The target is a DUF7793 domain-containing protein from Bacteroidota.

Target sequence: MARTKINEKWVDKNNILWIKVIEGVHIDLPSLIEDASVNLQLTKGKKVLALYDARAFFTITEEARDYVRSGILNKTRIATAVVTNKLGIRIIVNFMNRFKKPKTPLKMFGNEKEALYWLKNQ

Starting nanobody, numbered sequentially along the chain: QVQLVESGGGLVQAGASLRLSCAASGSTSGIRVVLMGWYRQAPGKQRELVAAIDNLDGDTNYADSVKGRFTISRDRAKNMVYLQMNSLKPEDTAVYYCNFLFLRGGQAEKSWGQGTQVTVSS

The predicted pose of the binder on its target:
Amino acid sequence: MARTKINEKWVDKNNILWIKVIEGVHIDLPSLIEDASVNLQLTKGKKVLALYDARAFFTITEEARDYVRSGILNKTRIATAVVTNKLGIRIIVNFMNRFKKPKTPLKMFGNEKEALYWLKNQ
Amino acid sequence: QVQLVESGGGLVQAGASLRLSCAASGSTSGIRVVLMGWYRQAPGKQRELVAAIDNLDGDTNYADSVKGRFTISRDRAKNMVYLQMNSLKPEDTAVYYCNFLFLRGGQAEKSWGQGTQVTVSS
């Protein structure tokens, strides 16, 4: 398990990269850039299936949101599932899907079980 | 403050090419540019992302409507970003804006250009 300022991260036995937002964090552009570099280290530069657990409370700066919305962060993903109950995250993910046509599939889920099932079929 | 100036817009016929440039000036000492992008806004429509480039590794992302026709590139030494627009269509008519996300002393900032008009006649 690795921990950045904003996420706990690990690769499970099925080679899925888990990214779990730390409760109560404030996400800014420097922390997001550092966080993204840890993904490359954990996956050894290989493309992976990813589960992004964004159910924790967090805040995010406008600059960090813009960086996420650019779609650049998906470059090492086979597919990404986002687990969230937050409207703000749904808006961001819908924006990315509408304007980016992802390099790889990106889909939201309300729970971890559905997210894992979807990832398994990618 | 960082000021962005777009250039290279104009009126052209369908099928023509244009090259847009965006230069940063003003208080650029000590900035670290993270992400550069081109957006466009047609009359009566929302501003949309056209292309983005990560300034460090050069990775890019494009809107589906421009893939294969437009190419984003940068000059890291000059803090410049370019958009090569080939096979222009009337639906590419818009005001084009550049946007930089950058760090100064660990603080995130963003800047927008004033825009340059691109008009493509049928």
């Amino acid at each position: 398990m690795a921990r950045t300022k904003i996420n706990e991260k690990w690769v499970d036995k099925n080679n899925i990269l888990w990214i779990k937002v730390i409760e109560g964090v404030h996400i800014d552009l420097p922390s997001l850039i550092e966080d993204a570099s840890v993904n490359l280290q954990l996956t050894k530069g290989k493309k992976v299936l990813a589960l992004y657990d964004a159910r924790a409370f967090f805040t995010i700066t406008e600059e960090a949101r813009d960086y996420v919305r650019s779609g650049i962060l998906n470059k090492t993903r086979i597919a990404t599932a986002v687990v969230t109950n937050k409207l703000g995250i749904r808006i961001i993910v819908n924006f990315m899907n509408r304007f980016k046509k992802p390099k790889t599939p990106l889909k939201m889920f309300g729970n971890e079980k559905e997210a894992l099932y979807w990832l398994k079929n990618q | 403050q960082v000021q962005l100036v777009e250039s290279g817009g104009g009126l052209v016929q369908a099928g023509a090419s244009l090259r847009l440039s965006c230069a940063a000036s003003g208080s650029t000492s000590g900035i670290r540019v993270v992400l550069m992008g081109w957006y466009r806004q047609a009359p009566g429509k929302q501003r949309e992302l056209v292309a983005a480039i990560d300034n460090l590794d050069g990775d890019t992302n494009y809107a589906d409507s421009v893939k294969g026709r437009f190419t984003i590139s940068r000059d890291r030494a000059k803090n410049m970003v370019y958009l090569q627009m080939n096979s222009l269509k009337p639906e590419d008519t818009a005001v084009y804006y550049c946007n930089f996300l950058f760090l100064r002393g660990g603080q995130a900032e963003k800047s927008w250009g004033q825009g340059t008009q691109v008009t493509v006649s049928s």

All structures and binding effects described here are computed, and none has been measured.

Mutant 1 is L101N+K110Q, both in CDR3. The binder's Leu101 rests against target Asp66 and Tyr67, while its Lys110 forms salt bridges with target Glu62 and Asp66. Predicted binding is far weaker than for the starting design, the initial reference. No reliable pose emerges. Losing a nonpolar contact and a complementary charge on the same helix could explain this.

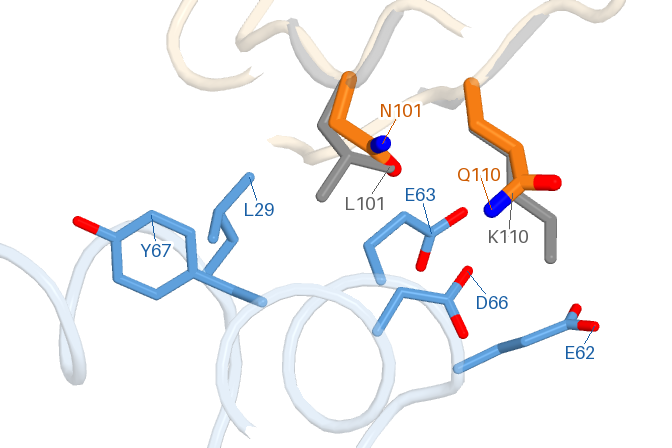
L101N+K110Q overlaid on the reference pose near target Glu62, Asp66 and Tyr67, with old side chains gray, new ones orange and target residues blue. Throughout, dashed lines are the polar contacts of just the one model drawn; some don't hold up in repeat predictions, and the text doesn't count them.

Mutant 2 is A52T+K110R. Ala52, in CDR2, grazes target Ser70, and Lys110 pairs with the target's two acidic residues. This mutant ranks much worse, and its placement is uncertain. Arginine retains the charge, so either its broader tip fits poorly or the branched threonine crowds the interface.

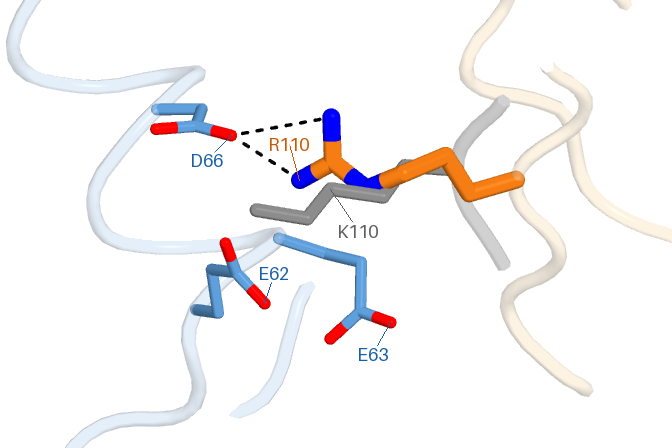
K110R beside target Glu62, Glu63 and Asp66.

Mutant 3 is T60I+L103I. Thr60 in CDR2 brushes target Ile72, and Leu103 in CDR3 lies against target Leu29 and Pro30. It is expected to be a weaker binder. Ile103 keeps only Pro30, while the backbone of Ile60 hydrogen-bonds to target Lys75. The binder's Asp57 loses its salt bridge to that lysine, although Leu49, Asp59 and Asp64 pick up target Ser70, Ile72 and Lys103, respectively. These mixed gains and losses offer no clear explanation.

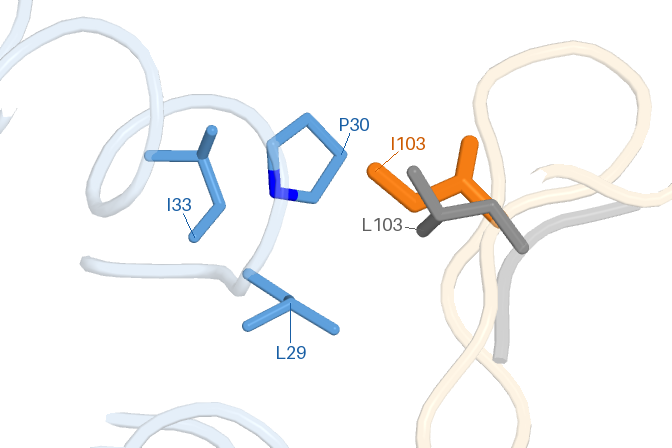
L103I with target Leu29, Pro30 and Ile33.

Mutant 4 is D57E+D59F+N61Q+L101M. In CDR2, Asp57 forms a salt bridge with target Lys75, Asp59 leans on the same lysine, and Asn61 hydrogen-bonds to the backbone of target Ser70 while touching Lys100. Leu101 covers target Asp66 and Tyr67. The mutant is predicted to bind far more weakly and has no dependable pose. Glutamine's extra length might spoil the backbone hydrogen bond, but any of the changes could contribute.

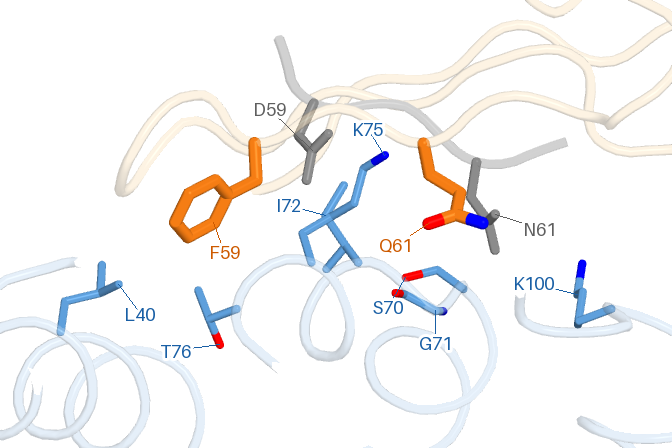
N61Q and D59F near target Ser70, Ile72, Lys75 and Lys100.

Mutant 5 is D54F+L101R. Asp54 in CDR2 touches target Ile72 and pairs with Lys75, and Leu101 sits on the target's Asp66 and Tyr67. The ranking is far worse, with no settled binding mode. Arginine might seem suited to target Asp66, but it replaces a compact nonpolar group, while phenylalanine adds bulk and removes a salt bridge.

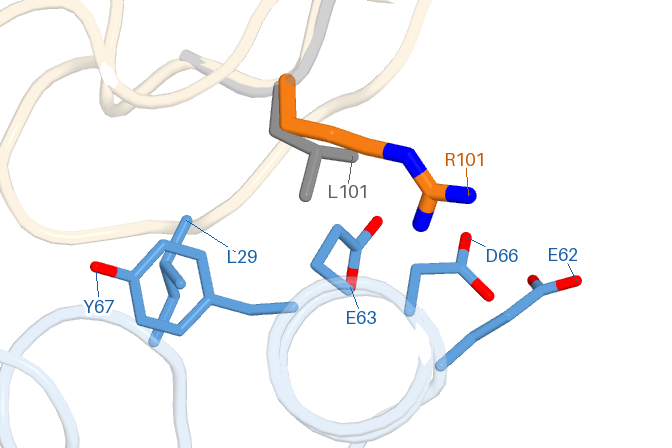
L101R overlaid on the reference pose among target Glu63, Asp66 and Tyr67.

Mutant 6 is D59R+N61D+L103Q+E109D. Asp59 contacts target Lys75, Asn61 bonds to the target's Ser70 backbone, Leu103 covers target Leu29 and Pro30, and Glu109 just reaches target Glu63. A much weaker binder is expected. The pose is unresolved, but there are plausible liabilities: arginine brings positive charge toward a lysine, aspartate lacks asparagine's side-chain hydrogen-bond donor, and glutamine is polar where the target is oily.

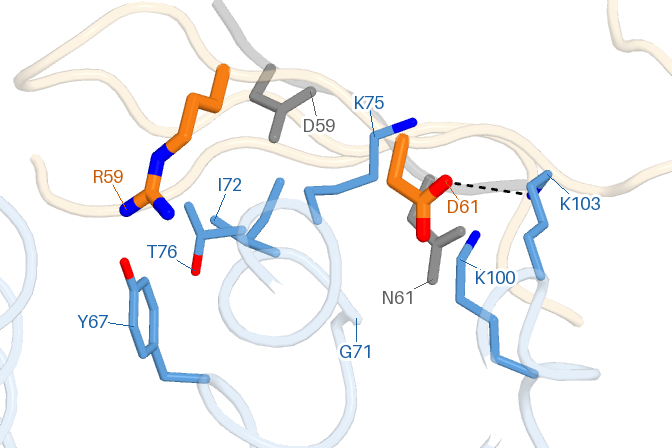
N61D and D59R near target Ile72, Lys75 and Lys100.

Mutant 7 is V34P+D59T. Val34 in CDR1 nestles among target Leu29, Ile33 and Tyr67, and Asp59 rests on target Lys75. It ranks far below the reference and cannot be placed with confidence. Proline may distort the loop at this hydrophobic patch, though the threonine's effect cannot be separated out.

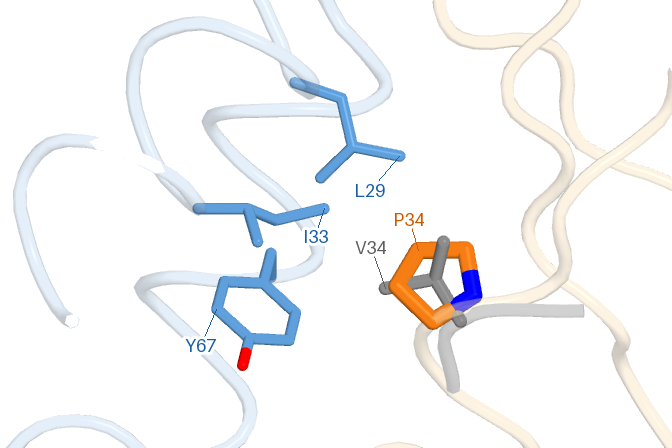
V34P overlaid on the reference pose by target Leu29, Ile33 and Tyr67.

Mutant 8 is M36L+G106T. Met36 in CDR1 makes no lasting contact with the target, and Gly106 in CDR3 skims target Pro30. The mutant is predicted to bind more tightly, so it becomes the reference and both changes carry forward. Leu36 still makes no regular contact, and Thr106 only skims the same proline. The contacts do not explain the gain, which may come from steadier loops.

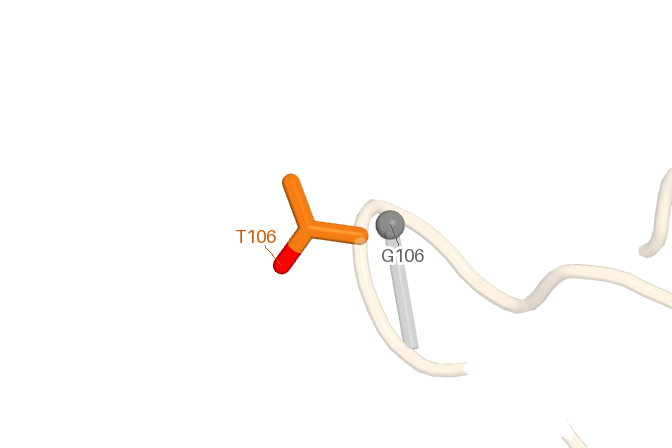
G106T, with no target residue close enough to be drawn.

Mutant 9 is A52N+E109L. Ala52 and Glu109 make only glancing contact, with target Ser70 and Glu63 respectively. Predicted binding is far weaker, and no convincing pose is found. Both larger residues tried at position 52 accompany a lost pose, which suggests limited room, though neither is tested alone.

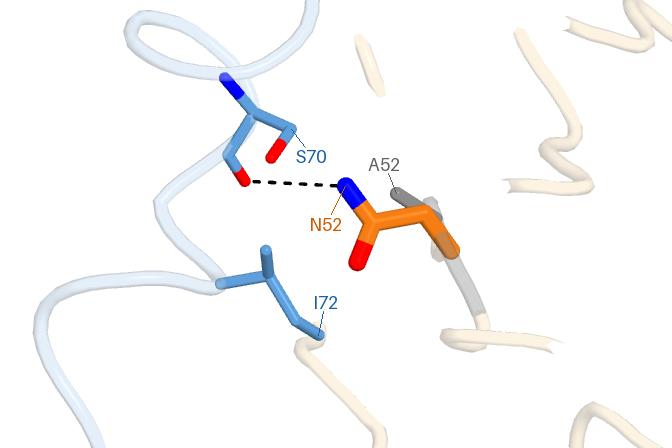
A52N next to target Ser70 and Ile72.

Mutant 10 is N61W+L101E. In the current reference, Asn61 bonds to the backbone of target Ser70 and touches Phe99, while Leu101 meets target Glu63, Asp66 and Tyr67. This pair ranks much worse, leaving the complex ill-defined. Glutamate would face an already acidic surface, and tryptophan is probably too large to reproduce asparagine's hydrogen bond.

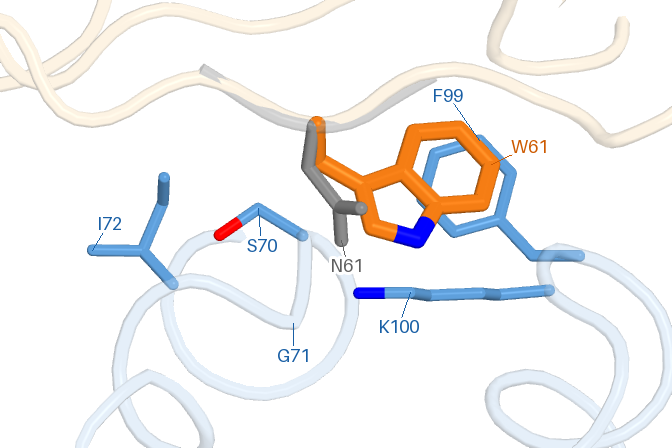
N61W overlaid on the reference pose near target Ser70, Ile72 and Phe99.

Mutant 11 is L35N+D54I. Leu35 in CDR1 fits against target Tyr67, Ser70 and Ile72, and Asp54 contacts target Ile72 and Lys75. The mutant is expected to be a far weaker binder, without a trustworthy pose. The changes put an amide on a largely nonpolar surface and remove a polar partner for the target, and either could be costly.

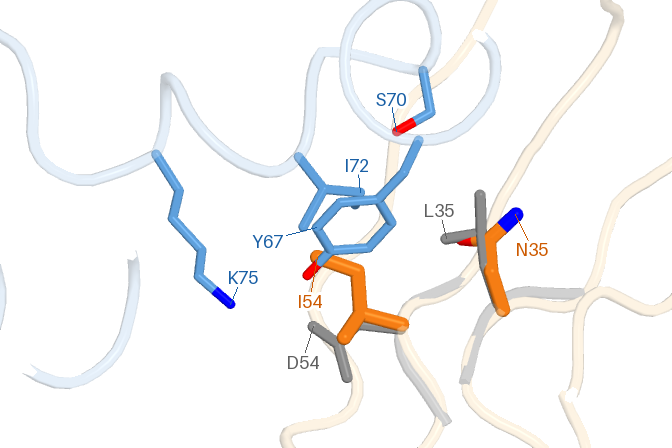
L35N+D54I overlaid on the reference pose by target Tyr67, Ser70, Ile72 and Lys75.

Mutant 12 is T28V+A108G. Thr28 in CDR1 has no consistent target contact, while Ala108 in CDR3 sits against target Leu29 and Glu63. It ranks better and takes over as the reference, with both changes kept. Val28 remains out of contact, and Gly108 only brushes target Leu29, Pro30 and Glu63. The binder's Leu103 gains target Ile33, while Val34 loses target Leu29 and Leu101 loses target Glu63. Glycine may let CDR3 settle differently, but its share of the gain is unknown.

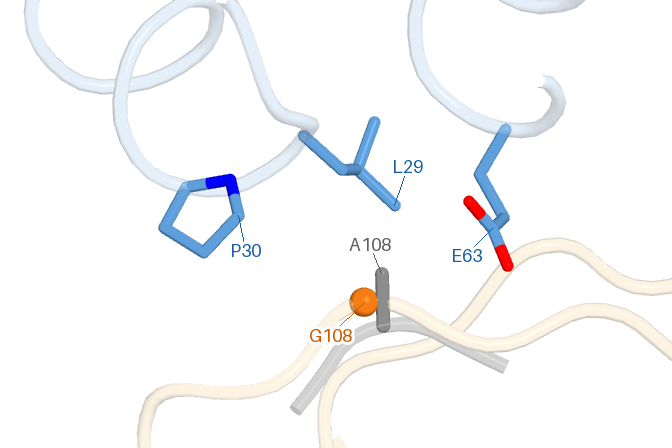
A108G beside target Leu29, Pro30 and Glu63.

Mutant 13 is F102Y+L103I. Phe102 in CDR3 grazes target Leu29, and Leu103 now spans target Leu29, Pro30 and Ile33. Predicted binding is essentially unchanged, and the reference stays. Tyr102 makes the same marginal contact, and Ile103 holds Leu29 and Pro30 but not Ile33. This hydrophobic patch appears to accept either leucine or isoleucine.

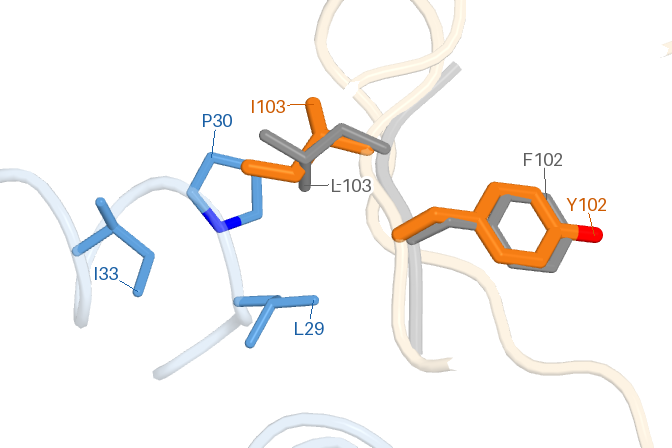
L103I and F102Y near target Leu29, Pro30 and Ile33.

Mutant 14 is V33I+D57S+D59L+L103I. Val33 in CDR1 has no stable target contact, Asp57 and Asp59 both engage target Lys75, the former through a salt bridge, and Leu103 covers target Leu29, Pro30 and Ile33. The mutant is expected to be a stronger binder and becomes the reference, carrying all four changes forward.

The binder's Ile33 and Ser57 make no steady contact, and Ile103 keeps target Leu29 and Pro30. Leu59 lies against target Ile72, while Asp54 trades its salt bridge with target Lys75 for a hydrogen bond to Tyr67. Nonpolar contact and the new hydrogen bond may outweigh the lost ion pairs. Simply removing the charge at position 59 is no guarantee, since phenylalanine and threonine there belong to mutants that rank far worse.

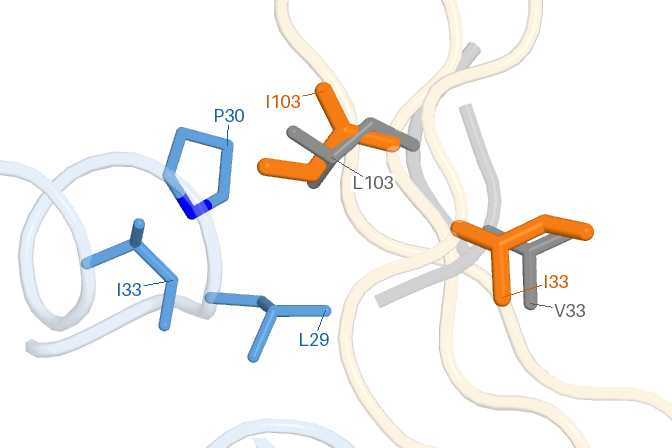
L103I and V33I with target Leu29, Pro30 and Ile33.

Mutant 15 is R32P+T60P+G108S+K110R. Arg32 in CDR1 brushes target Ile33, Thr60 brushes target Ile72 and Lys75, and Gly108 lightly meets target Leu29, Pro30 and Glu63. Lys110 bridges to target Glu62 and Asp66 and touches Glu63. The mutant ranks far worse.

It adopts a different pose, in which Ser108 hydrogen-bonds to the backbone of target Arg3, and Arg110 pairs with target Glu34 but lies near the like-charged Lys5. Pro32 grazes target Gln41, and Pro60 has no steady partner. The prolines may reshape the loops, or the arginine may fit the original site poorly.

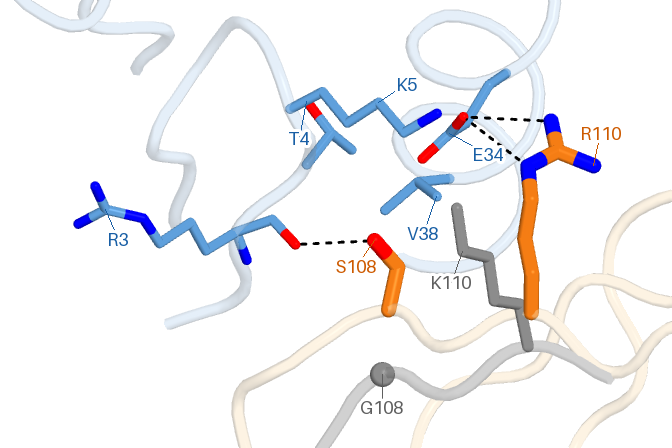
K110R and G108S near target Arg3, Lys5 and Glu34, with the reference binder overlaid on the mutant's pose.

Mutant 16 is R32H+V34L+L101T+G108Q. Val34 contacts target Ile33 and Tyr67, and Leu101 contacts target Asp66 and Tyr67. Arg32 and Gly108 lie at the fringe, near target Ile33 and Leu29 respectively. Much weaker binding is predicted, and no pose is well supported. Enlarging one residue next to target Tyr67 while shrinking another may upset a close fit, and glutamine adds bulk to CDR3.

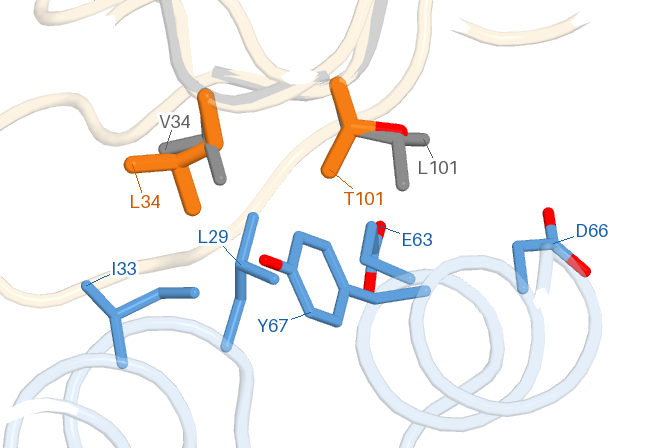
V34L and L101T overlaid on the reference pose around target Ile33, Asp66 and Tyr67.

Mutant 17 is N61E+L101W+Q107F+K110R. Asn61 bonds to the target's Ser70 backbone, Leu101 and Lys110 hold the target helix around Asp66, and Gln107 skims target Pro30. The result ranks far worse and lacks a credible pose. Glutamate's side chain cannot donate a hydrogen bond, and tryptophan may be too bulky. Arginine at 110 again accompanies a large drop, though always alongside other changes.

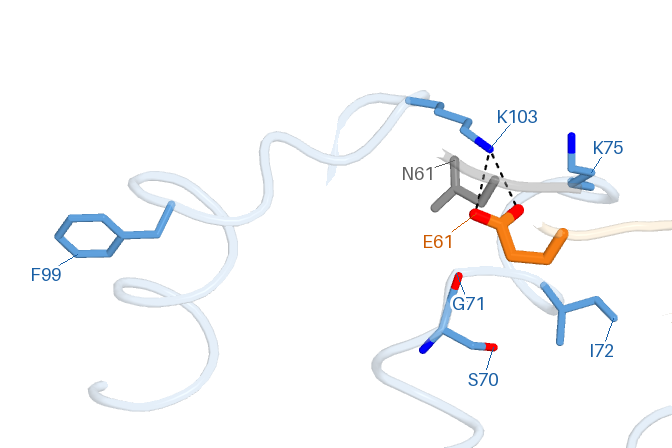
N61E near target Ser70, Phe99 and Lys103.

Mutant 18 is L101I+I103S. Leu101 rests on target Asp66 and Tyr67, and Ile103 on target Leu29 and Pro30. It is predicted to bind more weakly, so the reference stands. Ile101 touches target Leu29 and Asp66 but loses Tyr67, Ser103 only grazes Leu29, and the binder's Lys110 loses its contact with target Glu63. Reduced cover of the target's tyrosine and proline is a likely cause.

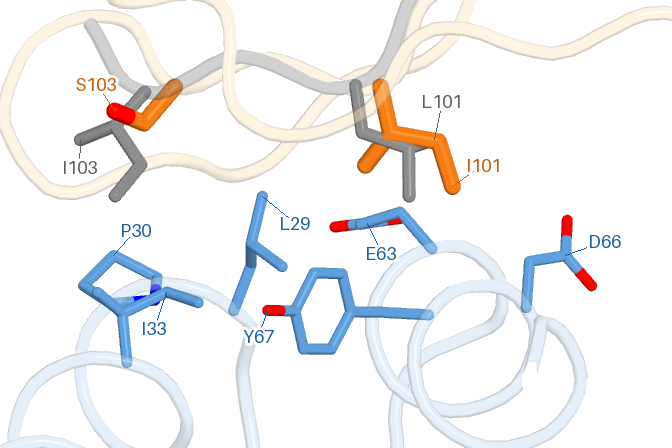
L101I+I103S among target Leu29, Pro30, Asp66 and Tyr67.

The best design overall is mutant 14, which carries T28V+V33I+M36L+D57S+D59L+L103I+G106T+A108G. It ranks far better than the starting nanobody, and its interface is predicted with confidence.

Final sequence: QVQLVESGGGLVQAGASLRLSCAASGSVSGIRIVLLGWYRQAPGKQRELVAAIDNLSGLTNYADSVKGRFTISRDRAKNMVYLQMNSLKPEDTAVYYCNFLFIRGTQGEKSWGQGTQVTVSS

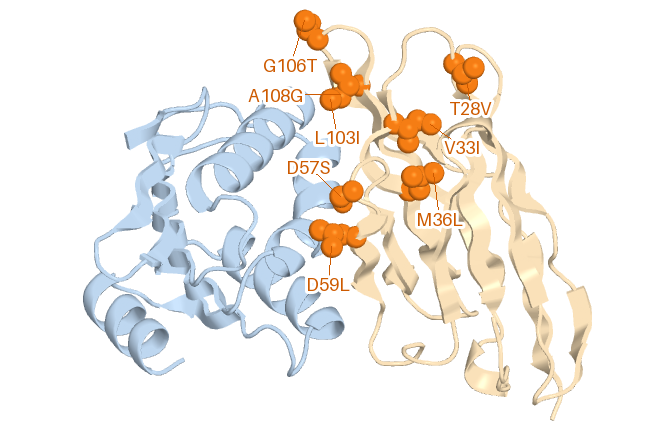
The whole final complex, with the target pale blue, the binder pale orange and side chains that differ from the start shown as orange spheres.

The predictions favor a binder that covers the target's nonpolar surface with modest aliphatic side chains. Val34, Leu35 and Leu101 surround target Tyr67, with Val34 also reaching target Ile33. Leucine or isoleucine at 103 covers target Leu29 and Pro30. Leu35 and Leu59 meet target Ile72, and framework Leu49 lies against target Ser70 and Phe99.

The favored polar contacts are Lys110 paired with target Glu62 and Asp66, Asn61 bonded to the backbone of target Ser70, and Asp54 bonded to target Tyr67. Salt bridges to target Lys75 appear dispensable.

The predictions argue against replacing Leu101, Asn61 or Lys110, even with close relatives, as every such mutant ranks worse. They also disfavor polar residues at 35 and 103, nonpolar ones at 54, larger ones at 52, and proline in CDR1 or CDR2. Since changes always come in combination, these are patterns rather than isolated effects. Each predicted gain leaves positions 34, 35, 54, 61, 101 and 110 intact and adjusts the residues around them.